Biochemist: What stands out at this site is an arginine on a loop of the target, a positive charge with aromatic neighbours. The target is a CRISPR type III-associated protein domain-containing protein from Megamonas, and the binder is a nanobody. Here are the two chains, numbered sequentially from the first residue shown.

Target: MGIYKIKIIAKSSLLLATNKSDITIDTQVIHDRYGMPYFPAKRFKGLLYESALEMAEISQEKWITIKEIDELFGISDSESNIRMENFYLPNYEQMCKDWQYLNNQYKGIFTKQSVLELYTDIRFQTAIDKETGTAKSTSLYNMQVIDQGTEFEGAIELVKDTDENLLILILALKNLRFVGAKRNRGYGEIYCKWENNEDRYNEVLNKLKNRVI

Starting binder: QVKLEESGGGSVQTGGSLRLTCAASGRTDSIFAMGWFRQAPGKEREFVSGIRLLIGDTGYADSVKGRFTISRDNAKNTVDLQMNSLKPEDTAIYYCAADENGHFAPDEDEYDYWGQGTQVTVSS

Here is the predicted structure of the unmutated complex.
């Protein structure tokens, strides 16, 4: 089994929205019970799957194939060969202890919402009326975004750690540069950084470079 | 759908060692963190130690740091708590807990599954 540590770095403000809103915020960031944002495993796995499919299309399946991708991600009723946890802020476990302490010592001050506000900001967006080219007066909405520079840490496990499966993961991570619905408005840029196994990474990537001639 | 079973509890004298094991069964592919809590008579259940099963990060309560070591065996779906330099204050029922979200936290409400507990008694 291969375990690969990954850091997801927000290169621009990042919208990882819930389906829920509150009275003052139309779109709210996914967060834990302490108020800290995190990157859900299911959301990230879906993004990697789509990124891998893009790489198969770009290479006309010469680098990686849709069949191999579907087998890795468990699409064809096979067991998934890729497992991943939620990605959390650096030093997350100590931060949980710190926020719990502060919430207990200063009741009403370090709430879930007030903690979330330390990691996020509110952005306002308008729709443009295509016929007039001006903002619609009733289309103003707000959304909560995760601050640029925020980092999320986690691990991905390849249950069958083959060169083929690792190549799919490498190409998917290299290709995955945007997350969320607002990429056209300057949101959602990310960078996925490998934190371990660099020699294994380079070995597999070099094998691809040598074959593609 | 996940079942947790603790073992390795018992009686030991001050300064002794014990090794607790928590074995997970059932839908073990759905859990990503495990931890240990303990409850002494007349006290609230408190966090002891936790581990993230994939990335491998660990955490400890201040009262056990340096004396207890948590480790995992992914092939066996087990987590061990090696308890060294035991003190009478360590006497408690020790509970294993597991989480589907991939973090451990001092708040017991964060955990989805619980074992039935194993008694540890440290005599003077």
């Amino acid at each position: 089994m291969g375990i690969y540590k990954i850091k997801i770095i927000a290169k621009s403000s990042l919208l990882l929205a819930t389906n829920k809103s509150d009275i003052t915020i139309d779109t709210q960031v996914i967060h834990d019970r302490y108020g800290m944002p995190y990157f859900p495993a299911k959301r990230f796995k879906g993004l990697l799957y789509e990124s891998a499919l893009e790489m198969a299309e770009i290479s006309q399946e010469k680098w990686i194939t849709i069949k191999e991708i579907d087998e890795l991600f468990g699409i064809s009723d096979s067991e998934s060969n890729i497992r991943m946890e939620n990605f959390y802020l650096p030093n997350y476990e100590q931060m949980c202890k710190d926020w719990q302490y502060l919430n207990n010592q200063y009741k009403g001050i370090f709430t879930k919402q007030s903690v979330l506000e330390l990691y996020t900001d509110i952005r306002f967006q308008t729709a443009i009326d295509k016929e007039t080219g001006t903002a619609k007066s009733t289309s103003l909405y707000n959304m909560q975004v995760i601050d640029q520079g925020t980092e999320f840490e986690g691990a991905i496990e390849l249950v069958k750690d083959t060169d083929e499966n690792l190549l799919i993961l490498i190409l998917a991570l290299k290709n995955l540069r945007f997350v969320g619905a607002k990429r056209n408005r300057g949101y959602g840029e990310i960078y996925c950084k490998w934190e371990n196994n660099e020699d294994r990474y380079n070995e597999v990537l070099n094998k691809l470079k040598n074959r593609v001639i | 759908q996940v079942k947790l079973e603790e073992s390795g509890g018992g009686s030991v004298q001050t300064g002794g060692s014990l090794r607790l094991t928590c074995a997970a069964s059932g839908r073990t592919d759905s859990i990503f963190a495990m931890g240990w809590f303990r409850q002494a008579p007349g006290k609230e259940r408190e966090f002891v130690s936790g581990i993230r099963l994939l990335i491998g990060d660990t955490g400890y309560a201040d009262s056990v740091k340096g004396r207890f070591t948590i480790s995992r065996d992914n092939a066996k779906n087990t987590v061990d708590l090696q308890m060294n330099s035991l003190k009478p204050e360590d006497t408690a029922i020790y509970y294993c807990a597991a989480d589907e979200n991939g973090h451990f936290a001092p708040d017991e409400d964060e955990y989805d599954y619980w074992g039935q507990g194993t008694q540890v008694t440290v005599s003077s």

Structural biologist: That arginine is Arg33. In the starting model, the binder's Asp107 and Glu110 both form salt bridges with it. The target's Tyr88 and Tyr92 offer flat aromatic surface, Glu85 and Glu93 bring negative charge, and Lys97 adds another positive one. Every structure and every change in binding we discuss is a model's prediction, not an observation.

Biochemist: Begin with N101W, in CDR3. Could it give the binder a tighter hold on the target?

Structural biologist: No, a much looser hold is predicted, so the start remains the running best. Asn101 has backbone hydrogen bonds to the target's Asn86 and Tyr88. The model finds no reliable placement for Trp101. Perhaps the large indole doesn't fit where a small polar side chain did.

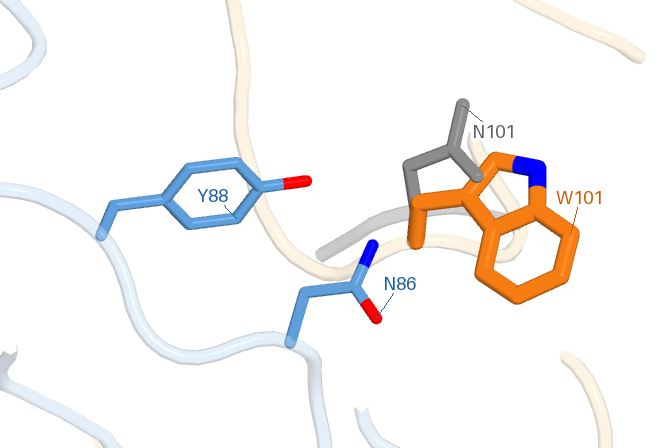
N101W beside the target's Asn86 and Tyr88, with the old side chain in gray, the new one in orange and the target's residues in blue. In every panel, a dashed line is a polar contact in that particular model; the text goes by what most predictions agree on, which may be fewer bonds.

Biochemist: Next is L54I, in CDR2. Does this candidate retain, exceed or fall short of the binding of the running best?

Structural biologist: It is predicted to fall short, so Leu54 stays. Leu54 lies against the target's Met84, Ala155 and Glu157. Ile54 keeps all three and adds Arg83, so its own contacts don't explain the loss. Elsewhere, though, the binder's Asp29 loses its backbone bond to Arg83, and Arg52 loses its bonds to the backbone of Asn86 and Glu153. Isoleucine's different shape may disturb the fit around it.

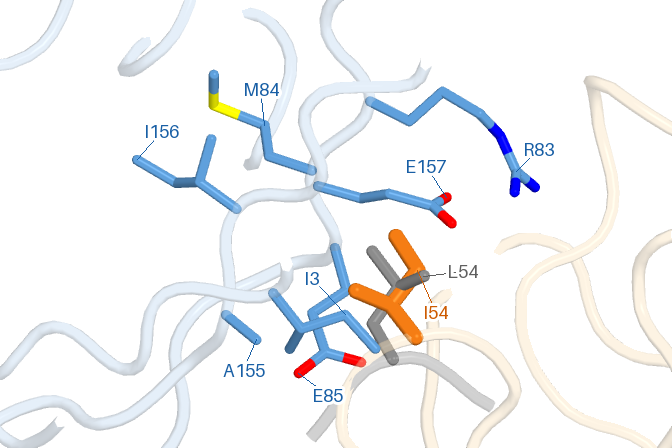
L54I with the target's Met84, Ala155 and Glu157 among the residues drawn.

Biochemist: Now two replacements together, L54M in CDR2 and F104L in CDR3. How would they change the binder's engagement with the target?

Structural biologist: The pair is predicted to weaken it, and neither is kept. Met54 reaches the target's Ile3, Arg83 and Glu85 while keeping Ala155 and Glu157, but loses Met84. At 104, Phe rests against Glu93, whereas Leu104 has a backbone hydrogen bond to it. Arg52 again loses its bonds to the target's backbone, which may matter more than the new contacts. The two replacements can't be judged separately.

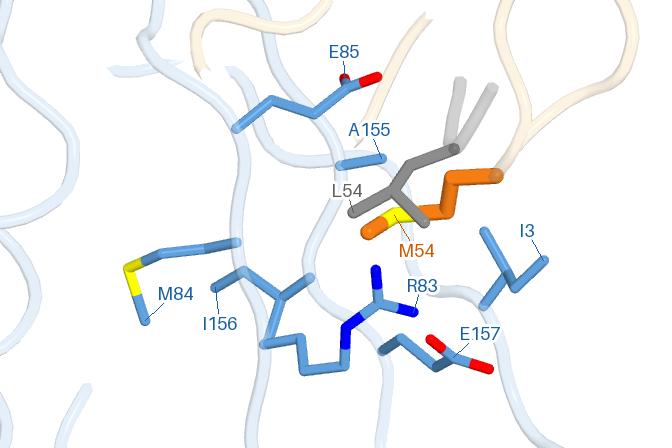
L54M with the target's Ile3, Arg83, Glu85 and Ala155 among the residues drawn.

Biochemist: Take F32L, in CDR1. Would you expect it to loosen the binder's hold on the target?

Structural biologist: No, the prediction is a tighter hold, and Leu32 is carried forward. Phe32 touches the target's Arg83, Met84 and Glu85, while the smaller Leu32 touches only Glu85. Arg52 also loses its backbone bonds to Asn86 and Glu153. On the other side, Asn101 gains hydrogen bonds to Asn86 through both backbone and side chain, and Leu54 reaches Ile3. Those gains may outweigh the losses, but the contacts don't settle it.

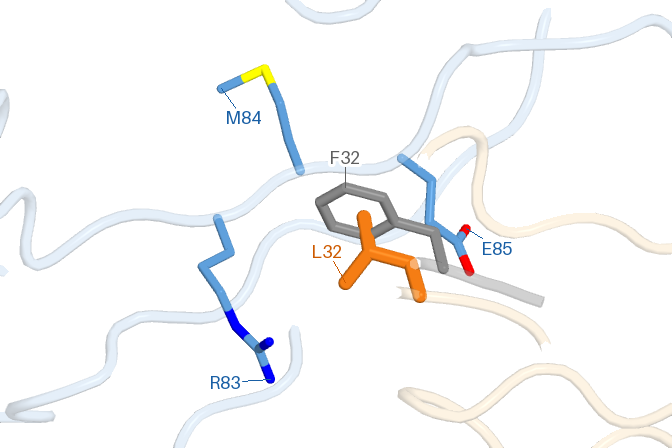
F32L near the target's Arg83, Met84 and Glu85.

Biochemist: On that background, P106Y in CDR3. Could it give a tighter hold?

Structural biologist: No, a looser hold is predicted, and Pro106 stays. Pro106 sits against the target's Cys96 and Gln100, while Tyr106 moves to Lys97. Nearby, the binder's Asp107 loses a backbone bond to Tyr34, and Asp109 loses contact with Arg33. The bulkier ring may push this stretch of the loop out of place.

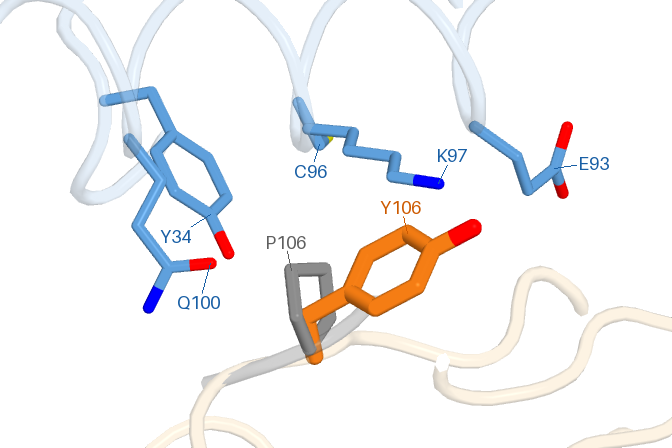
P106Y with the target's Cys96, Lys97 and Gln100 among the residues drawn.

Biochemist: Another pair in CDR3: D107H and E110F. Does this candidate retain, exceed or fall short of the running best?

Structural biologist: It is predicted to exceed it, and both replacements are carried forward. Asp107 gives up its salt bridge with the target's Arg33 and its backbone bond to Tyr34, but His107 lies against both residues. Glu110 has little contact in this background, whereas Phe110 covers Tyr88 and Tyr92. Aromatic side chains plausibly suit this aromatic patch. How much each replacement contributes is unknown.

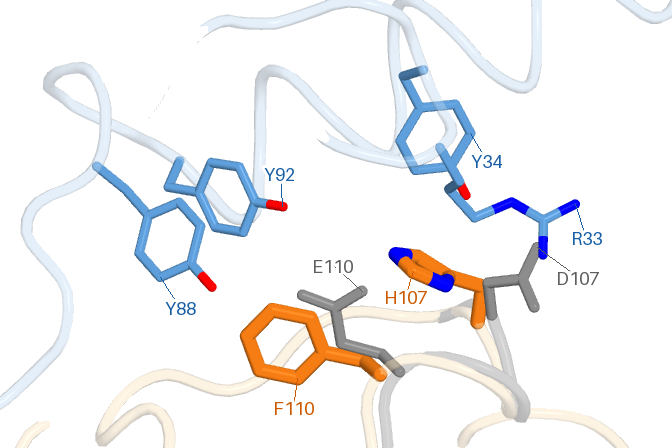
D107H and E110F with the target's Arg33, Tyr34, Tyr88 and Tyr92.

Biochemist: Then I31L in CDR1 with L54V in CDR2. How would they change the binder's engagement?

Structural biologist: They are predicted to weaken it greatly, so both are dropped. Ile31 has a backbone bond to the target's Arg83, and Leu54 touches Ile3, Glu85, Ala155 and Glu157. With both changed, the model places neither residue reliably. Valine is shorter than leucine and may fill less of the space at 54, but the pair can't be untangled.

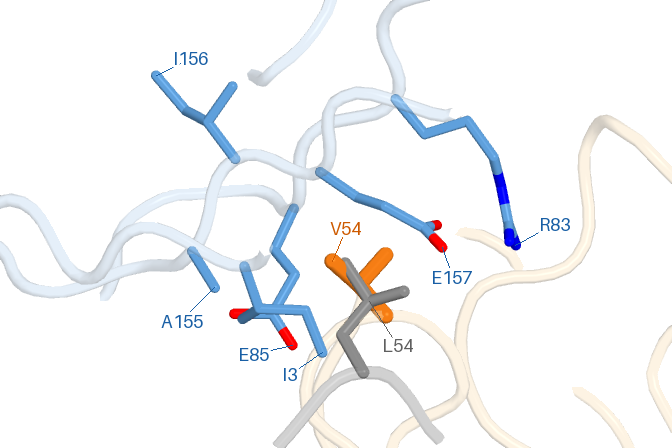
L54V with the target's Ile3, Glu85, Ala155 and Glu157 among the residues drawn.

Biochemist: G59S in CDR2 and F110L in CDR3 come together. Would you expect them to loosen the hold?

Structural biologist: Yes, by a large margin in the prediction, and the running best is unchanged. Ser59 gains a hydrogen bond to the target's Glu93. Leu110, however, leaves Tyr88 and Tyr92 for Arg33. Losing an aromatic ring from the tyrosines may be the cost, though the serine could share the blame.

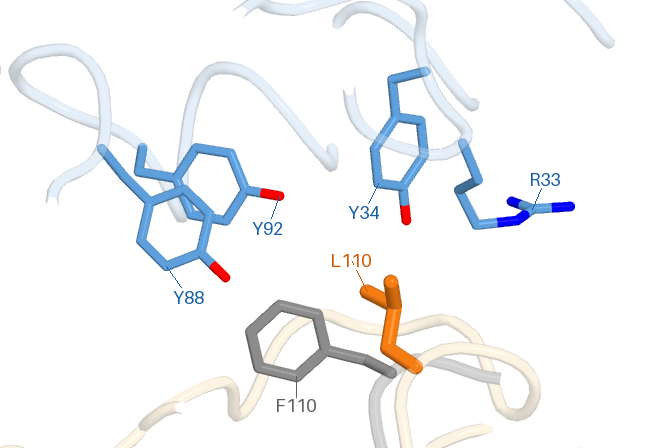
F110L with the target's Arg33, Tyr34, Tyr88 and Tyr92.

Biochemist: L54I again, now with Leu32, His107 and Phe110 in place. Could it give a tighter hold this time?

Structural biologist: No, a looser hold is predicted here too, and Leu54 stays. Ile54 keeps the target's Ile3 and Glu157 and picks up Arg83, but loses Glu85 and Ala155. His107 also loses Tyr34. As before, isoleucine's shape seems a poorer match than leucine's.

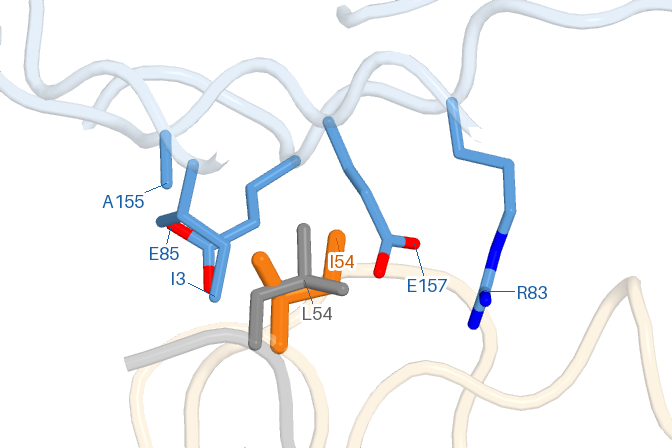
L54I with the target's Ile3, Arg83, Glu85, Ala155 and Glu157.

Biochemist: Two aspartates go next: D29F in CDR1 and D57T in CDR2. Does the candidate retain, exceed or fall short of the running best?

Structural biologist: It is predicted to exceed it, and both replacements are carried forward. Phe29 keeps Asp29's backbone bond to the target's Arg83 and adds contact with Ser80, Arg83 and Val159. Position 57 has no steady contact before or after. Arg52 now forms a salt bridge with Glu93, and Asp62 forms one with Lys97. Extra nonpolar contact and less negative charge near Glu93 could both help, but the pair doesn't separate them.

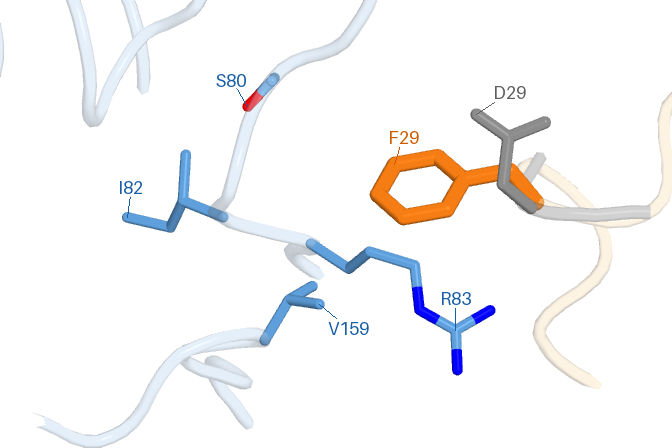
D29F near the target's Ser80, Ile82, Arg83 and Val159.

Biochemist: Now G102R with P106E, both in CDR3. How would they change engagement?

Structural biologist: They are predicted to weaken it greatly, so neither is kept. The new contacts look attractive: Arg102 hydrogen-bonds to the target's Tyr88, and Glu106 forms a salt bridge with Lys97. But Asp62 loses its own bridge to Lys97, and Ile31 loses its backbone bond to Arg83. The new charges may simply displace interactions already in place.

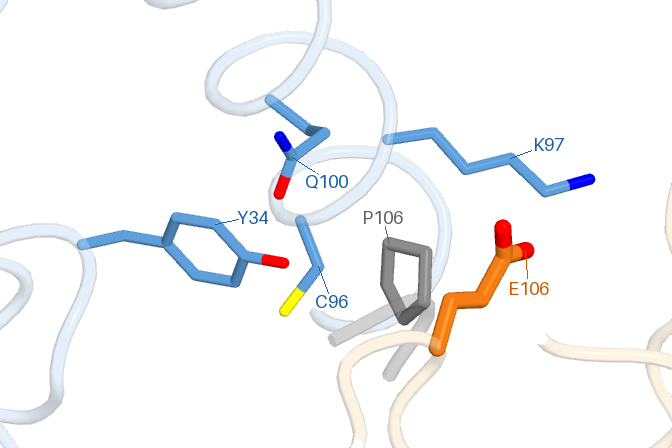
P106E with the target's Tyr34, Cys96, Lys97 and Gln100.

Biochemist: N101F and D109Y, again both in CDR3. Would you expect them to loosen the hold?

Structural biologist: Yes, a much looser hold is predicted, and both are dropped. Phe101 keeps the backbone bond to the target's Asn86 but loses the side-chain bond and the contact with Tyr88. Tyr109 still touches Arg33, without Asp109's salt bridge. Phe110 also shifts from Tyr88 and Tyr92 to Arg33 and Tyr34. Lost polar and charged bonds are a likely cause, shared between the two.

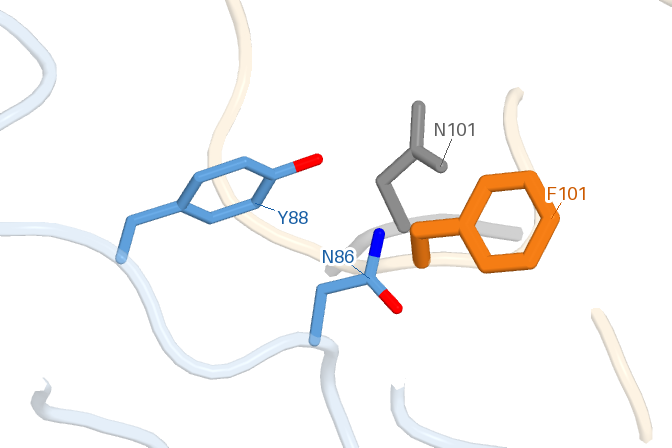
N101F beside the target's Asn86 and Tyr88.

Biochemist: F104I and P106L, neighbours in CDR3. Could they give a tighter hold?

Structural biologist: No, a much looser one is predicted, and the running best stands. Ile104 still meets the target's Glu93, and Leu106 keeps Cys96 while trading Gln100 for Lys97. The larger changes are nearby: His103 loses its bond to Glu93, and Phe110 leaves the two tyrosines. The loop seems to have shifted, but which replacement moves it is unclear.

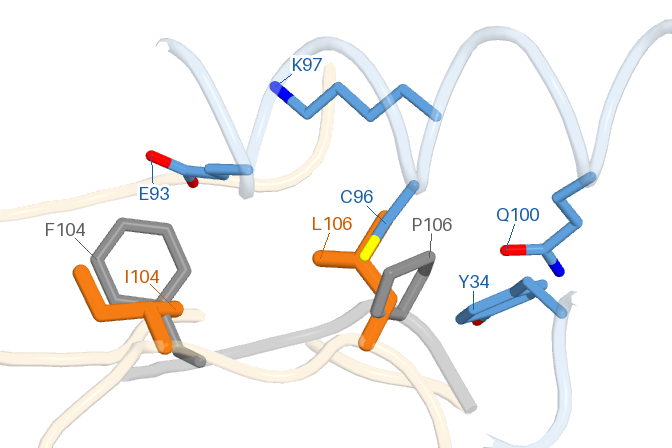
F104I and P106L with the target's Glu93, Cys96, Lys97 and Gln100 among the residues drawn.

Biochemist: A single one between those two, A105I. Does it retain, exceed or fall short of the running best?

Structural biologist: It is predicted to fall far short, so Ala105 stays. Ala105 touches the target's Cys96, and Ile105 adds Tyr92. Yet Phe110 moves off Tyr88 and Tyr92, and Asn101 loses Tyr88. The added bulk probably crowds its neighbours.

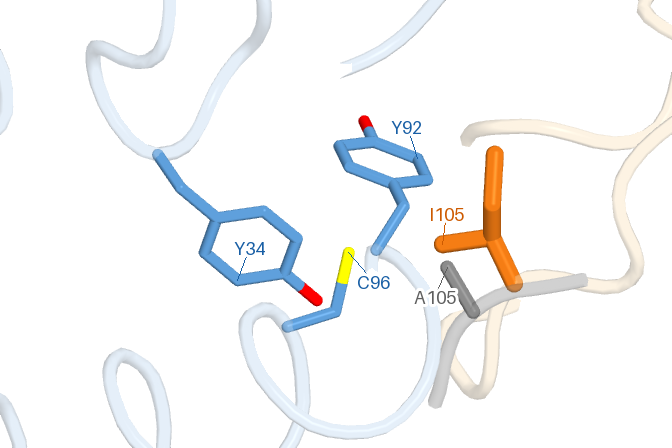
A105I near the target's Tyr34, Tyr92 and Cys96.

Biochemist: H107Y, in CDR3. How would it change engagement?

Structural biologist: It is predicted to leave engagement about the same, so His107 is retained. Both side chains lie against the target's Arg33 and Tyr34. Both are aromatic, which may be why they are interchangeable here.

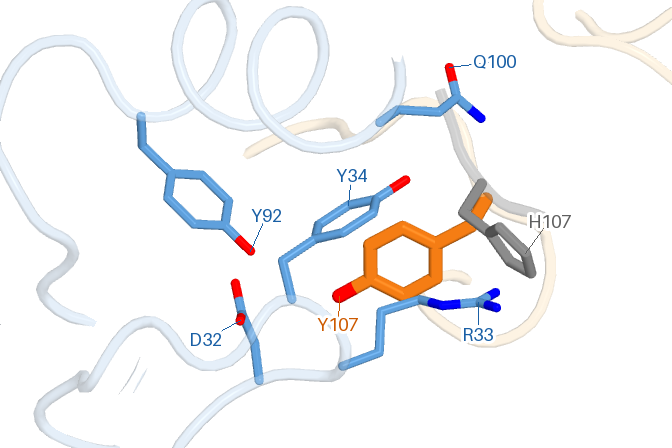
H107Y with the target's Arg33 and Tyr34 among the residues drawn.

Biochemist: R52A, in CDR2. Would you expect it to loosen the hold?

Structural biologist: Yes, greatly, according to the prediction, and Arg52 stays. Arg52 forms salt bridges with the target's Glu85 and Glu93, while Ala52 has no steady contact. Losing a positive charge between two negative ones is the likely reason.

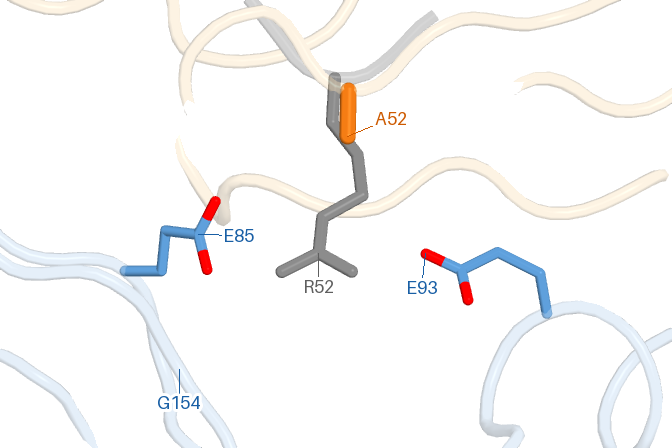
R52A with the target's Glu85, Glu93 and Gly154.

Biochemist: And I55V, in CDR2. Could it give a tighter hold?

Structural biologist: No, the hold is predicted to stay similar, and Ile55 is retained. Either side chain rests against the target's Lys5. They are close in size and both nonpolar, so little changes.

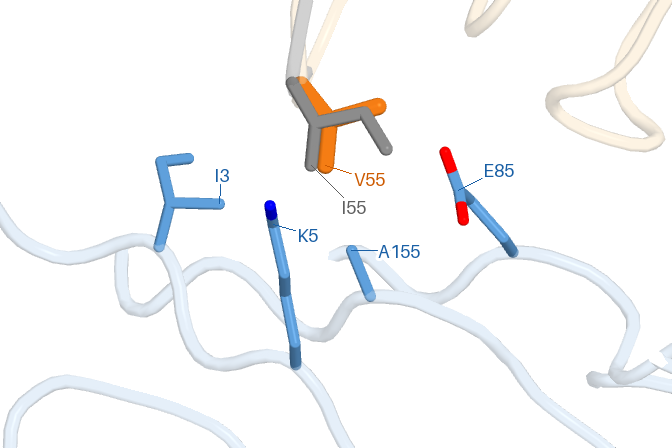
I55V with the target's Ile3, Lys5, Glu85 and Ala155.

Biochemist: Which candidate stands best overall?

Structural biologist: The one carrying D29F, F32L, D57T, D107H and E110F, with a predicted hold far tighter than the start's.

Final binder: QVKLEESGGGSVQTGGSLRLTCAASGRTFSILAMGWFRQAPGKEREFVSGIRLLIGTTGYADSVKGRFTISRDNAKNTVDLQMNSLKPEDTAIYYCAADENGHFAPHEDFYDYWGQGTQVTVSS

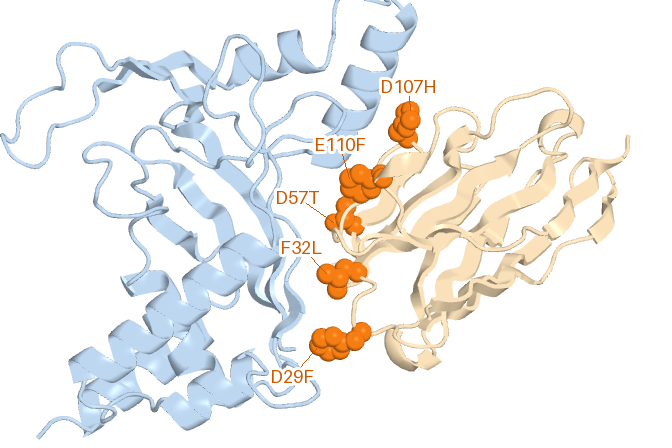
The whole final complex, with the target in pale blue, the binder in pale orange and the side chains that differ from the start as orange spheres.

Biochemist: So what does this target want from a binder?

Structural biologist: The predictions favor a positive charge at binder position 52, facing the target's Glu85 and Glu93. They favor leucine at 54, where isoleucine loses twice on its own, and methionine and valine lose in pairs. Leucine also beats phenylalanine at 32, while 55 accepts isoleucine or valine.

In CDR3, they favor asparagine at 101, bonded to the target's Asn86, and an aromatic side chain at 107, against Arg33 and Tyr34. Phenylalanine at 110 appears to suit Tyr88 and Tyr92, though the evidence comes from paired replacements. So does the case for keeping Asp109's salt bridge with Arg33, and for phenylalanine at 29 with threonine at 57.

Biochemist: And what should a designer avoid?

Structural biologist: Bulk at 105, and tryptophan at 101. Proline is the safest choice at 106: tyrosine loses alone, and glutamate and leucine lose in pairs. More broadly, a new contact isn't automatically a gain. Several candidates add one and are still predicted to bind less well, often as contacts elsewhere disappear.